The target is a DUF4258 domain-containing protein from Chloroflexota.

Target sequence: MFIYDTQDLLESRQRLRVSVHALREAYKEGLRGRDIVYAIFKGRVIERYPDRDRVLILGPVAKSGLPLHVVCDYTNANEIVAVTVYVPDRSVWASDQVRRQH

Starting nanobody, numbered sequentially along the chain: QVQLVESGGGLVQAGGSLRLSCAASGSLELIIRMGWYRQAPGKQRELVAAIGHNGGLKYADSVKGRFTISRDNAKNTVYLQMNSLKPGDTAVYYCNLRRILGLRRINYWGQGTQVTVSS

Predicted structure:
């Protein structure tokens, strides 16, 4: 299933769940589950993996503007799961949105 | 804790126009979309038009080219401009607001406004 943008993602399922792993990763950055939800809502889909029912979202932390990558899984028909979050590594990304080429 | 107040309904001759308004108040964070549904007697409620938080538009096939949805973000108000009205557009029109609250998608509905199109 193709997800074109965050509007499509947020409309695709009735529930949005944040996994325990994603919560633990967020805590390392001083963030909470609500920061993950905000980043999804304000973010953009920057990579799509329709064969694995996943998208990568780039979105901001509400108070700081810190860029977050959020991996969302929509394999389950009833829910979207934020499966992990991380701050983009600038040595790997030319910008927060574009992977560096080899 | 969202309230929706519709206005602008009424009786109109076929071929005429109406403009519906829906003012939203309350907890208006994380709105995914706002839109209009309608329900004619003996029929199920159907989507008429919606506008997403990214500005994306959706219309029912039966109203494309005749109806236009728009939003004033400063007033948290959506409008439905209804042109070239037909008797088949007769229905109660309901405003809908869909938001995220906690980890759930929640829908709010207005009380509805009657639109009647006479031949």
């Amino acid at each position: 299933m193709f997800i074109y943008d965050t509007q499509d993602l947020l409309e695709s399922r009735q529930r949005l769940r944040v996994s325990v792993h994603a919560l633990r990763e967020a805590y390392k950055e001083g963030l909470r589950g609500r920061d993950i939800v905000y980043a999804i809502f304000k973010g953009r889909v920057i990579e799509r993996y329709p064969d694995r029912d996943r998208v990568l979202i780039l979105g901001p932390v509400a108070k700081s503007g810190l860029p977050l990558h959020v991996v969302c899984d929509y394999t389950n028909a009833n829910e979207i799961v934020a499966v992990t979050v991380y701050v983009p590594d600038r040595s790997v990304w030319a910008s927060d949105q574009v992977r560096r080429q080899h | 804790q969202v309230q929706l107040v519709e206005s602008g309904g009424g009786l109109v001759q076929a071929g005429g126009s109406l403009r519906l308004s829906c003012a939203a108040s309350g907890s208006l964070e994380l709105i995914i979309r706002m839109g209009w549904y309608r329900q004619a007697p003996g029929k199920q409620r159907e989507l008429v038009a919606a506008i997403g938080h990214n500005g994306g538009l959706k219309y029912a096939d039966s109203v494309k080219g005749r109806f236009t949805i728009s939003r004033d973000n400063a007033k948290n108000t959506v409008y439905l401009q209804m042109n070239s009205l037909k008797p088949g557009d007769t229905a109660v029109y309901y405003c809908n607001l869909r938001r995220i609250l906690g980890l759930r998608r929640i829908n709010y509905w207005g009380q509805g406004t009657q639109v009647t199109v006479s031949s």

All structures and binding outcomes here are computed predictions, not measurements.

## Round 1: L30, I31, G52

The binder takes L30→V, I31→F and G52→S. In CDR1, L30 rests against target F41 and I31 grazes it, while G52 in CDR2 brushes target Q7. The predicted effect is strongly unfavorable for binding. The variant has no reliable placement on the target, so contacts cannot single out a cause.

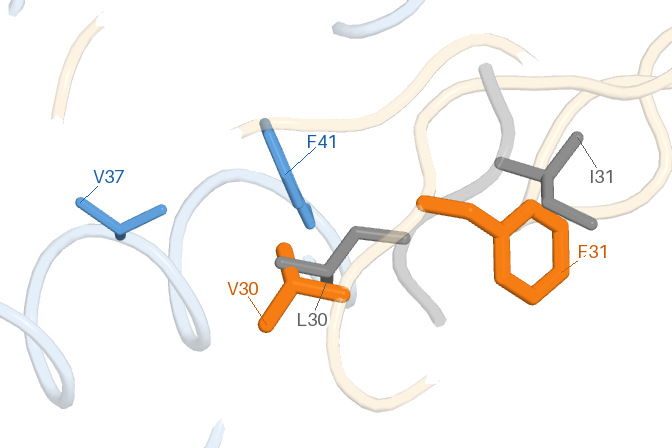
L30→V and I31→F near target V37 and F41, with old side chains gray, new ones orange and target residues blue. Each close-up shows one of several predicted models, with close polar atoms joined by dashes; the description keeps to bonds found in a majority of the models.

## Round 2: I32, R98, G102

The changes are I32→L in CDR1, with R98→S and G102→V in CDR3. I32 contacts target L10 and E11 and makes a backbone hydrogen bond to Q7. R98 forms a salt bridge with target E11, and G102 skims target V37. Predicted affinity is essentially unchanged. L32 keeps the same contacts, S98 loses the bridge, V102 stays marginal, and binder I100 reaches target F41. The bridge appears dispensable here, unless the new contact compensates.

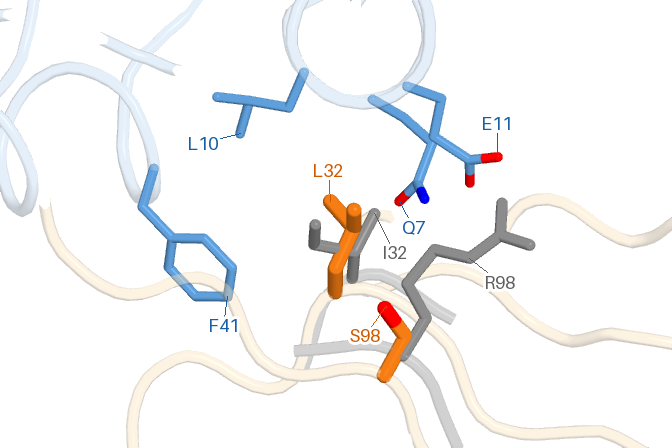
I32→L and R98→S with target Q7, L10, E11 and F41.

## Round 3: R98

R98→K alone alters the binder's side of that bridge to target E11. The computed call is no real difference. Lysine preserves the bridge. Binder R105 trades its bonds to target E11 for one to the Q14 backbone, and binder L103 loses its backbone pairing with target L16, apparently at little net cost.

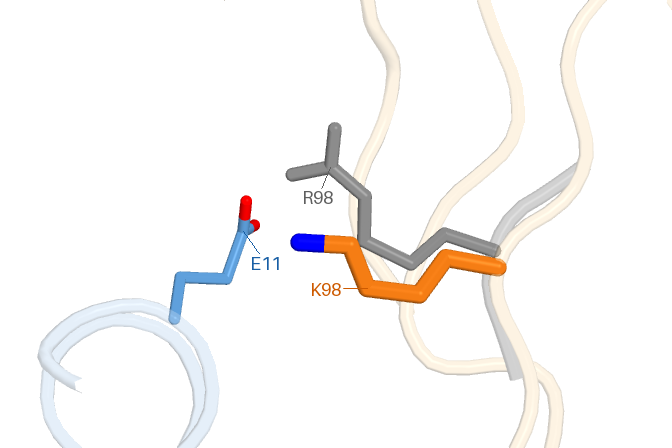
R98→K beside target E11.

## Round 4: G52, N54, L103

This round combines G52→T and N54→Y in CDR2 with L103→D in CDR3. G52 and N54 lightly touch target Q7, N54 also brushes target D5, and L103 pairs backbone to backbone with target L16. With these changes, we see much looser predicted binding. No dependable pose emerges. Crowding near Q7 or a charge beside hydrophobic L16 could be responsible.

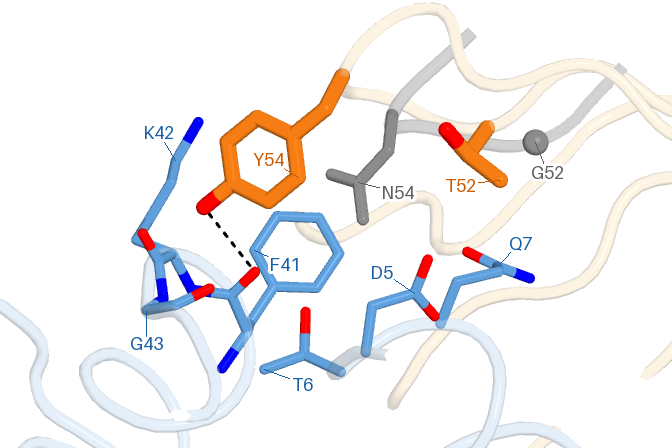
N54→Y and G52→T near target D5, T6, Q7 and F41.

## Round 5: I31

I31→T puts a small polar side chain where the binder only grazes target F41. According to the prediction, the binder is no better or worse at holding the target. T31 remains peripheral, while its neighbor I32 shifts its packing from target E11 to F41. Position 31 probably contributes little.

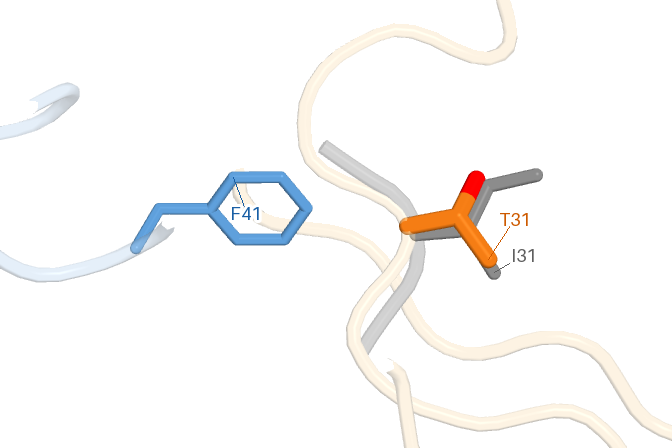
I31→T beside target F41.

## Round 6: I31, I32, R105

The binder takes I31→W, I32→N and R105→N. The isoleucines face the target's Q7–E11 stretch and the edge of F41. R105, in CDR3, bonds to both the side chain and backbone of target E11, and lies against Q14, pairing with its backbone. The modelled effect is highly unfavorable, with no trustworthy pose. The asparagines may remove both packing and charge pairing, though the tryptophan's bulk could also matter.

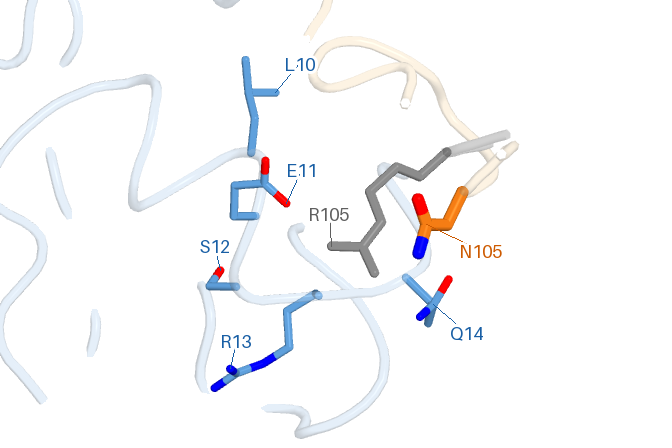
R105→N laid onto the earlier design's pose, with target L10 through Q14.

## Round 7: G52, R104

G52→Y adds a ring where the binder brushes target Q7, and R104→K alters a CDR3 residue skirting target Q14 and R15. The predicted outcome is a loss of affinity. The variant cannot be placed with confidence. Since the lysine change is conservative, the loss of glycine is the likelier cause.

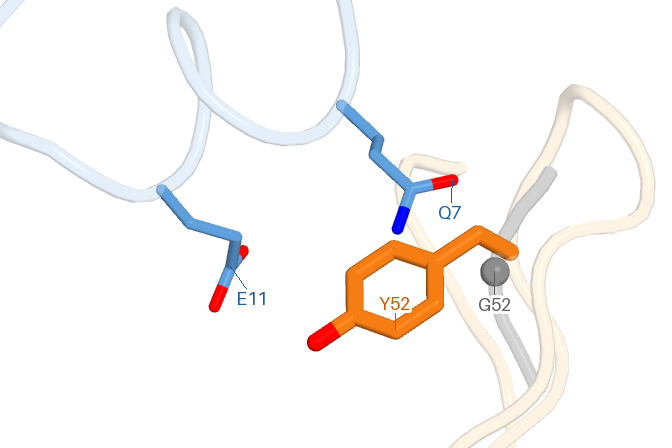
G52→Y near target Q7 and E11.

## Round 8: R104

R104→M removes the binder's charge at the fringe of target Q14 and R15. The computed call is about even. Methionine settles against both residues, but this extra contact seems to add little. The starting design remains the current lead.

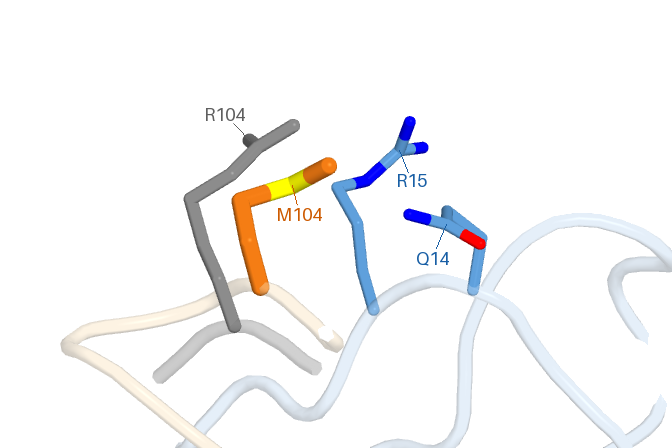
R104→M with target Q14 and R15.

## Round 9: R105

R105→Y puts an aromatic ring in place of the binder arginine that engages target E11 and Q14. The prediction shows much tighter binding, and this variant becomes the current lead.

Y105 lies against target L10, Q14, R15 and L16 and hydrogen-bonds to the L10 backbone. A ring spanning helix and strand probably suits this site better than an exposed salt bridge, which competes with water. Elsewhere, binder G56 takes over backbone bonding to target Q7 from I32 and H53, and I32 leaves target L10. Binder N54 bonds to target T6, and binder L103 reaches target V18.

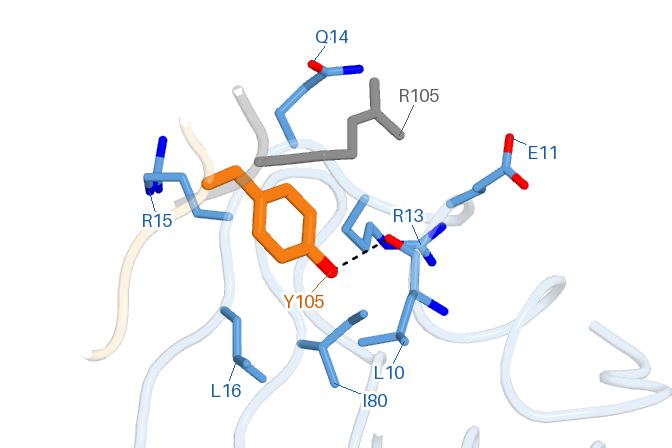
R105→Y among target L10, E11, R13, Q14, R15, L16 and I80.

## Round 10: L30, I32, Y105

The changes are L30→I, I32→V and Y105→R. In the current lead, L30 touches target F41, I32 touches target E11, and Y105 covers target L10 and Q14–L16. The predicted effect is sharply unfavorable. No reliable pose remains. Giving up the tyrosine probably explains much of this, leaving the two conservative changes hard to judge.

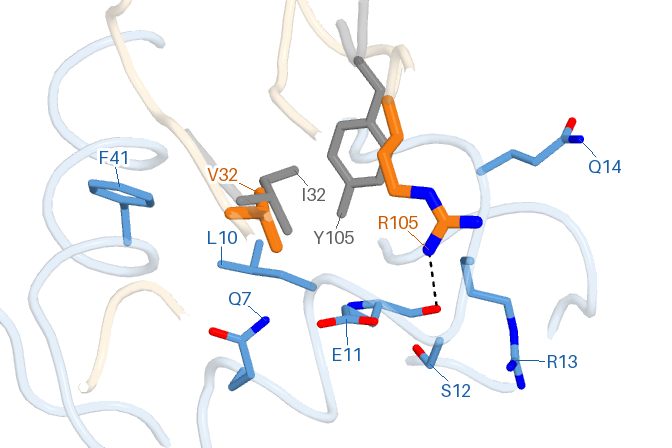
Y105→R and I32→V near target Q7, L10, E11, Q14 and F41.

## Round 11: L30, G52, R98

The binder takes L30→V, G52→L and R98→D. L30 meets target F41, G52 skims target Q7 and E11, and R98 now hydrogen-bonds to target R13 and Q14. A large loss of affinity is predicted. The binder's placement becomes uncertain. Aspartate might repel target E11, but reduced packing at 30 or crowding at 52 is also plausible.

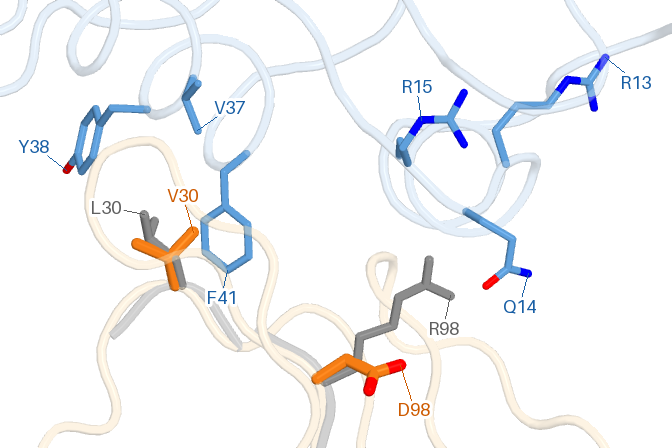
R98→D and L30→V laid onto the earlier design's pose, with target R13–R15, V37, Y38 and F41.

## Round 12: L30

L30→Q alone makes the binder residue against target F41 polar. The computed call is far worse. Q30 still contacts F41, so proximity is evidently not enough. An amide is costly to withdraw from water, and this aromatic surface likely prefers a hydrophobic partner.

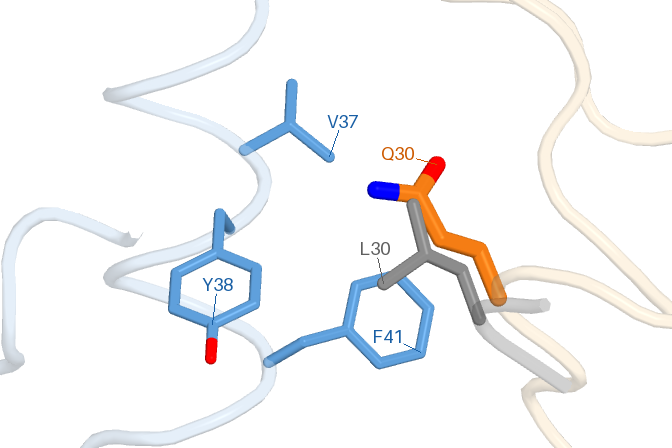
L30→Q beside target V37, Y38 and F41.

## Round 13: I32, Y105

I32→W and Y105→W enlarge two binder residues, the first touching target E11 and the second spanning target L10 and Q14–L16. With both introduced, modelled binding is much looser.

W32 adds contact with target L10 and F41 and a backbone bond to Q7. W105 reaches target I80 but loses the hydrogen bond to the L10 backbone. Binder H53 replaces G56 in bonding to Q7, and binder L103 leaves target V18. The lost tyrosine bond or excess bulk may outweigh the broader contact, though neither change is isolated.

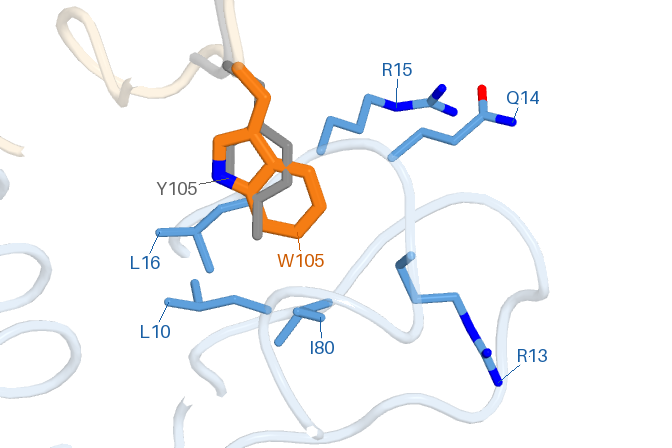
Y105→W among target L10, R13–L16 and I80.

## Round 14: L30, G52, G56

This round combines L30→G, G52→R and G56→Q. L30 leans on target F41, G52 sits near target Q7 and E11, and the backbone of G56 in CDR2 bonds to Q7. According to the prediction, the binder becomes far worse at holding the target. It finds no convincing pose. Stripping the hydrophobic side chain from 30 probably hurts, and replacing the glycines may distort CDR2.

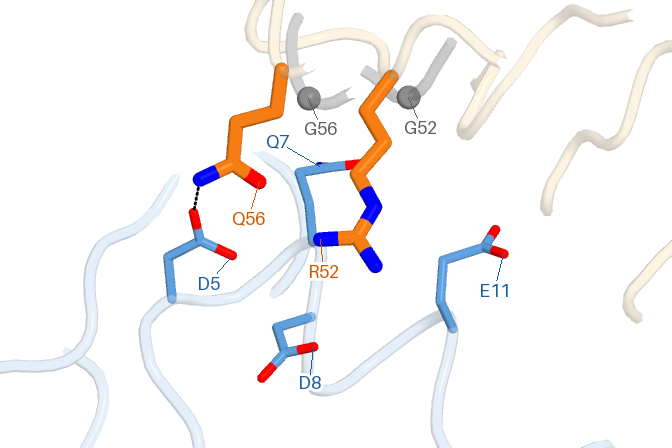
G52→R and G56→Q near target D5, Q7, D8 and E11.

## Round 15: H53, L103

The changes are H53→F in CDR2 and L103→V in CDR3. H53 contacts target T6, Q7 and F41, hydrogen-bonding to T6 and the F41 backbone, while L103 touches target V18. The predicted effect is favorable, and both changes enter the current lead.

F53 gives up those hydrogen bonds but keeps the packing, adding target L10 and a backbone bond to Q7. V103 extends to target G33 and V37. Binder L30 gains target Y38 and binder I100 gains F41, while the CDR2 bonds from N54 to T6 and G56 to Q7 disappear. Better hydrophobic coverage may explain the gain, which cannot be assigned to either change alone.

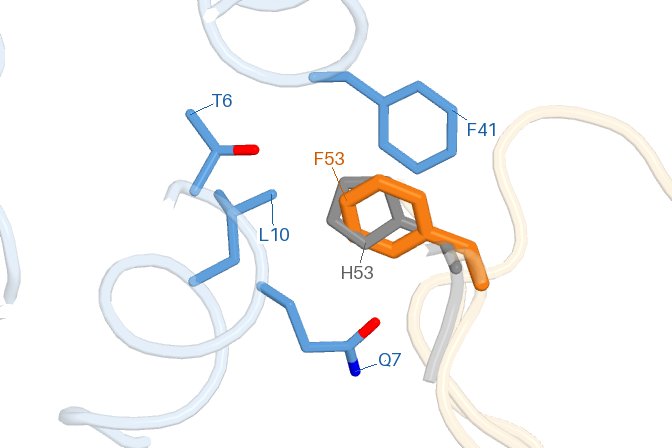
H53→F with target T6, Q7, L10 and F41.

## Round 16: L30, L101, N107

The binder takes L30→F, L101→E and N107→D. L30 lies against target Y38 and F41, while the two CDR3 residues have no consistent target contact. The predicted outcome is a gain of affinity, and all three changes are carried forward.

F30 covers target R34, V37, Y38 and F41 along one helix, and binder E29 forms a salt bridge with R34. Binder I100 and V103 shift toward target L16, with V103 pairing to its backbone. E101 and D107 stay off the interface, so the ring is the likeliest contributor, although the added charges could act indirectly.

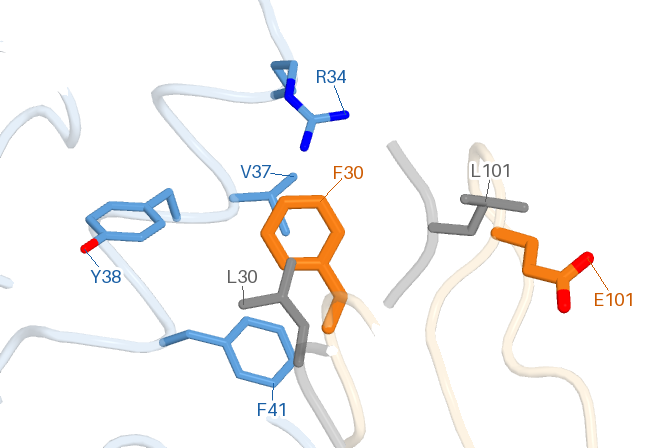
L30→F and L101→E, with target R34, V37, Y38 and F41.

## Round 17: R33, G52

The changes are R33→K and G52→S. R33, in CDR1, lies against target E11 and forms a salt bridge with it, while G52 brushes target Q7. The computed call is far worse. K33 loses the bridge and hardly reaches E11. S52 contacts and hydrogen-bonds to Q7, but binder N54 loses its backbone bond there. Lysine may be too short, or serine may disturb the loop.

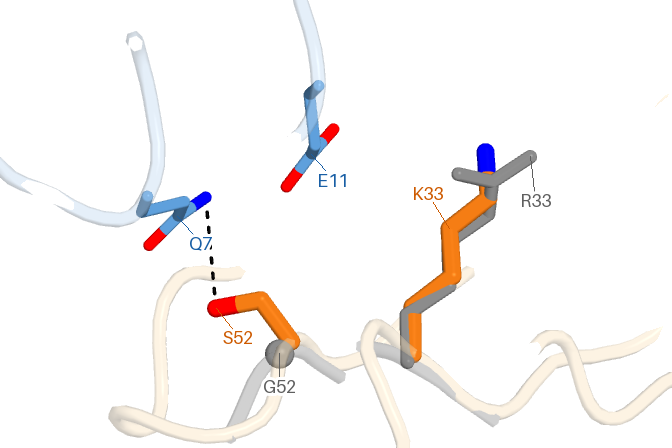
G52→S and R33→K beside target Q7 and E11.

## The resulting design

The best design comes from round 16. It carries L30→F, H53→F, L101→E, L103→V, R105→Y and N107→D, and is predicted to bind far better than the start, with a confidently modelled interface.

Final sequence: QVQLVESGGGLVQAGGSLRLSCAASGSLEFIIRMGWYRQAPGKQRELVAAIGFNGGLKYADSVKGRFTISRDNAKNTVYLQMNSLKPGDTAVYYCNLRRIEGVRYIDYWGQGTQVTVSS

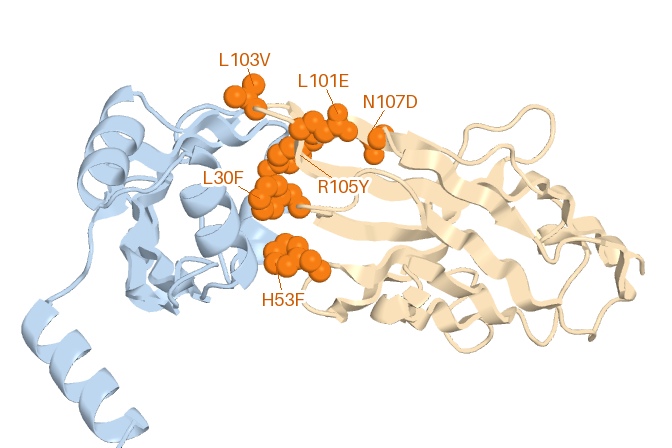
The final complex, with the target pale blue, the binder pale orange and side chains that differ from the start as orange spheres.

## What this target wants

The predictions favor three aromatic anchors on the binder. Tyrosine at 105 has the clearest support, covering target L10 and R13–L16 while bonding to the backbone. Position 30 favors a large hydrophobe against the target helix from R34 to F41. Phenylalanine at 53 covers target T6, Q7, L10 and F41. Both phenylalanines arrive alongside other changes, so their individual benefit is inferred.

Around these anchors, the favored design keeps salt bridges from binder R33 to target E11 and from binder E29 to target R34. Binder I32 and N54 make backbone bonds to target Q7, and the aliphatic I100 and V103 meet target L16 through side chain and backbone respectively. Binder positions 31, 98 and 104 tolerate some substitution, at least in the starting design.

The predictions argue against a polar residue at 30, a return to arginine at 105, and paired tryptophans at 32 and 105. They also favor keeping glycine at 52, since every variant that replaces it fares worse, although none tests that change alone.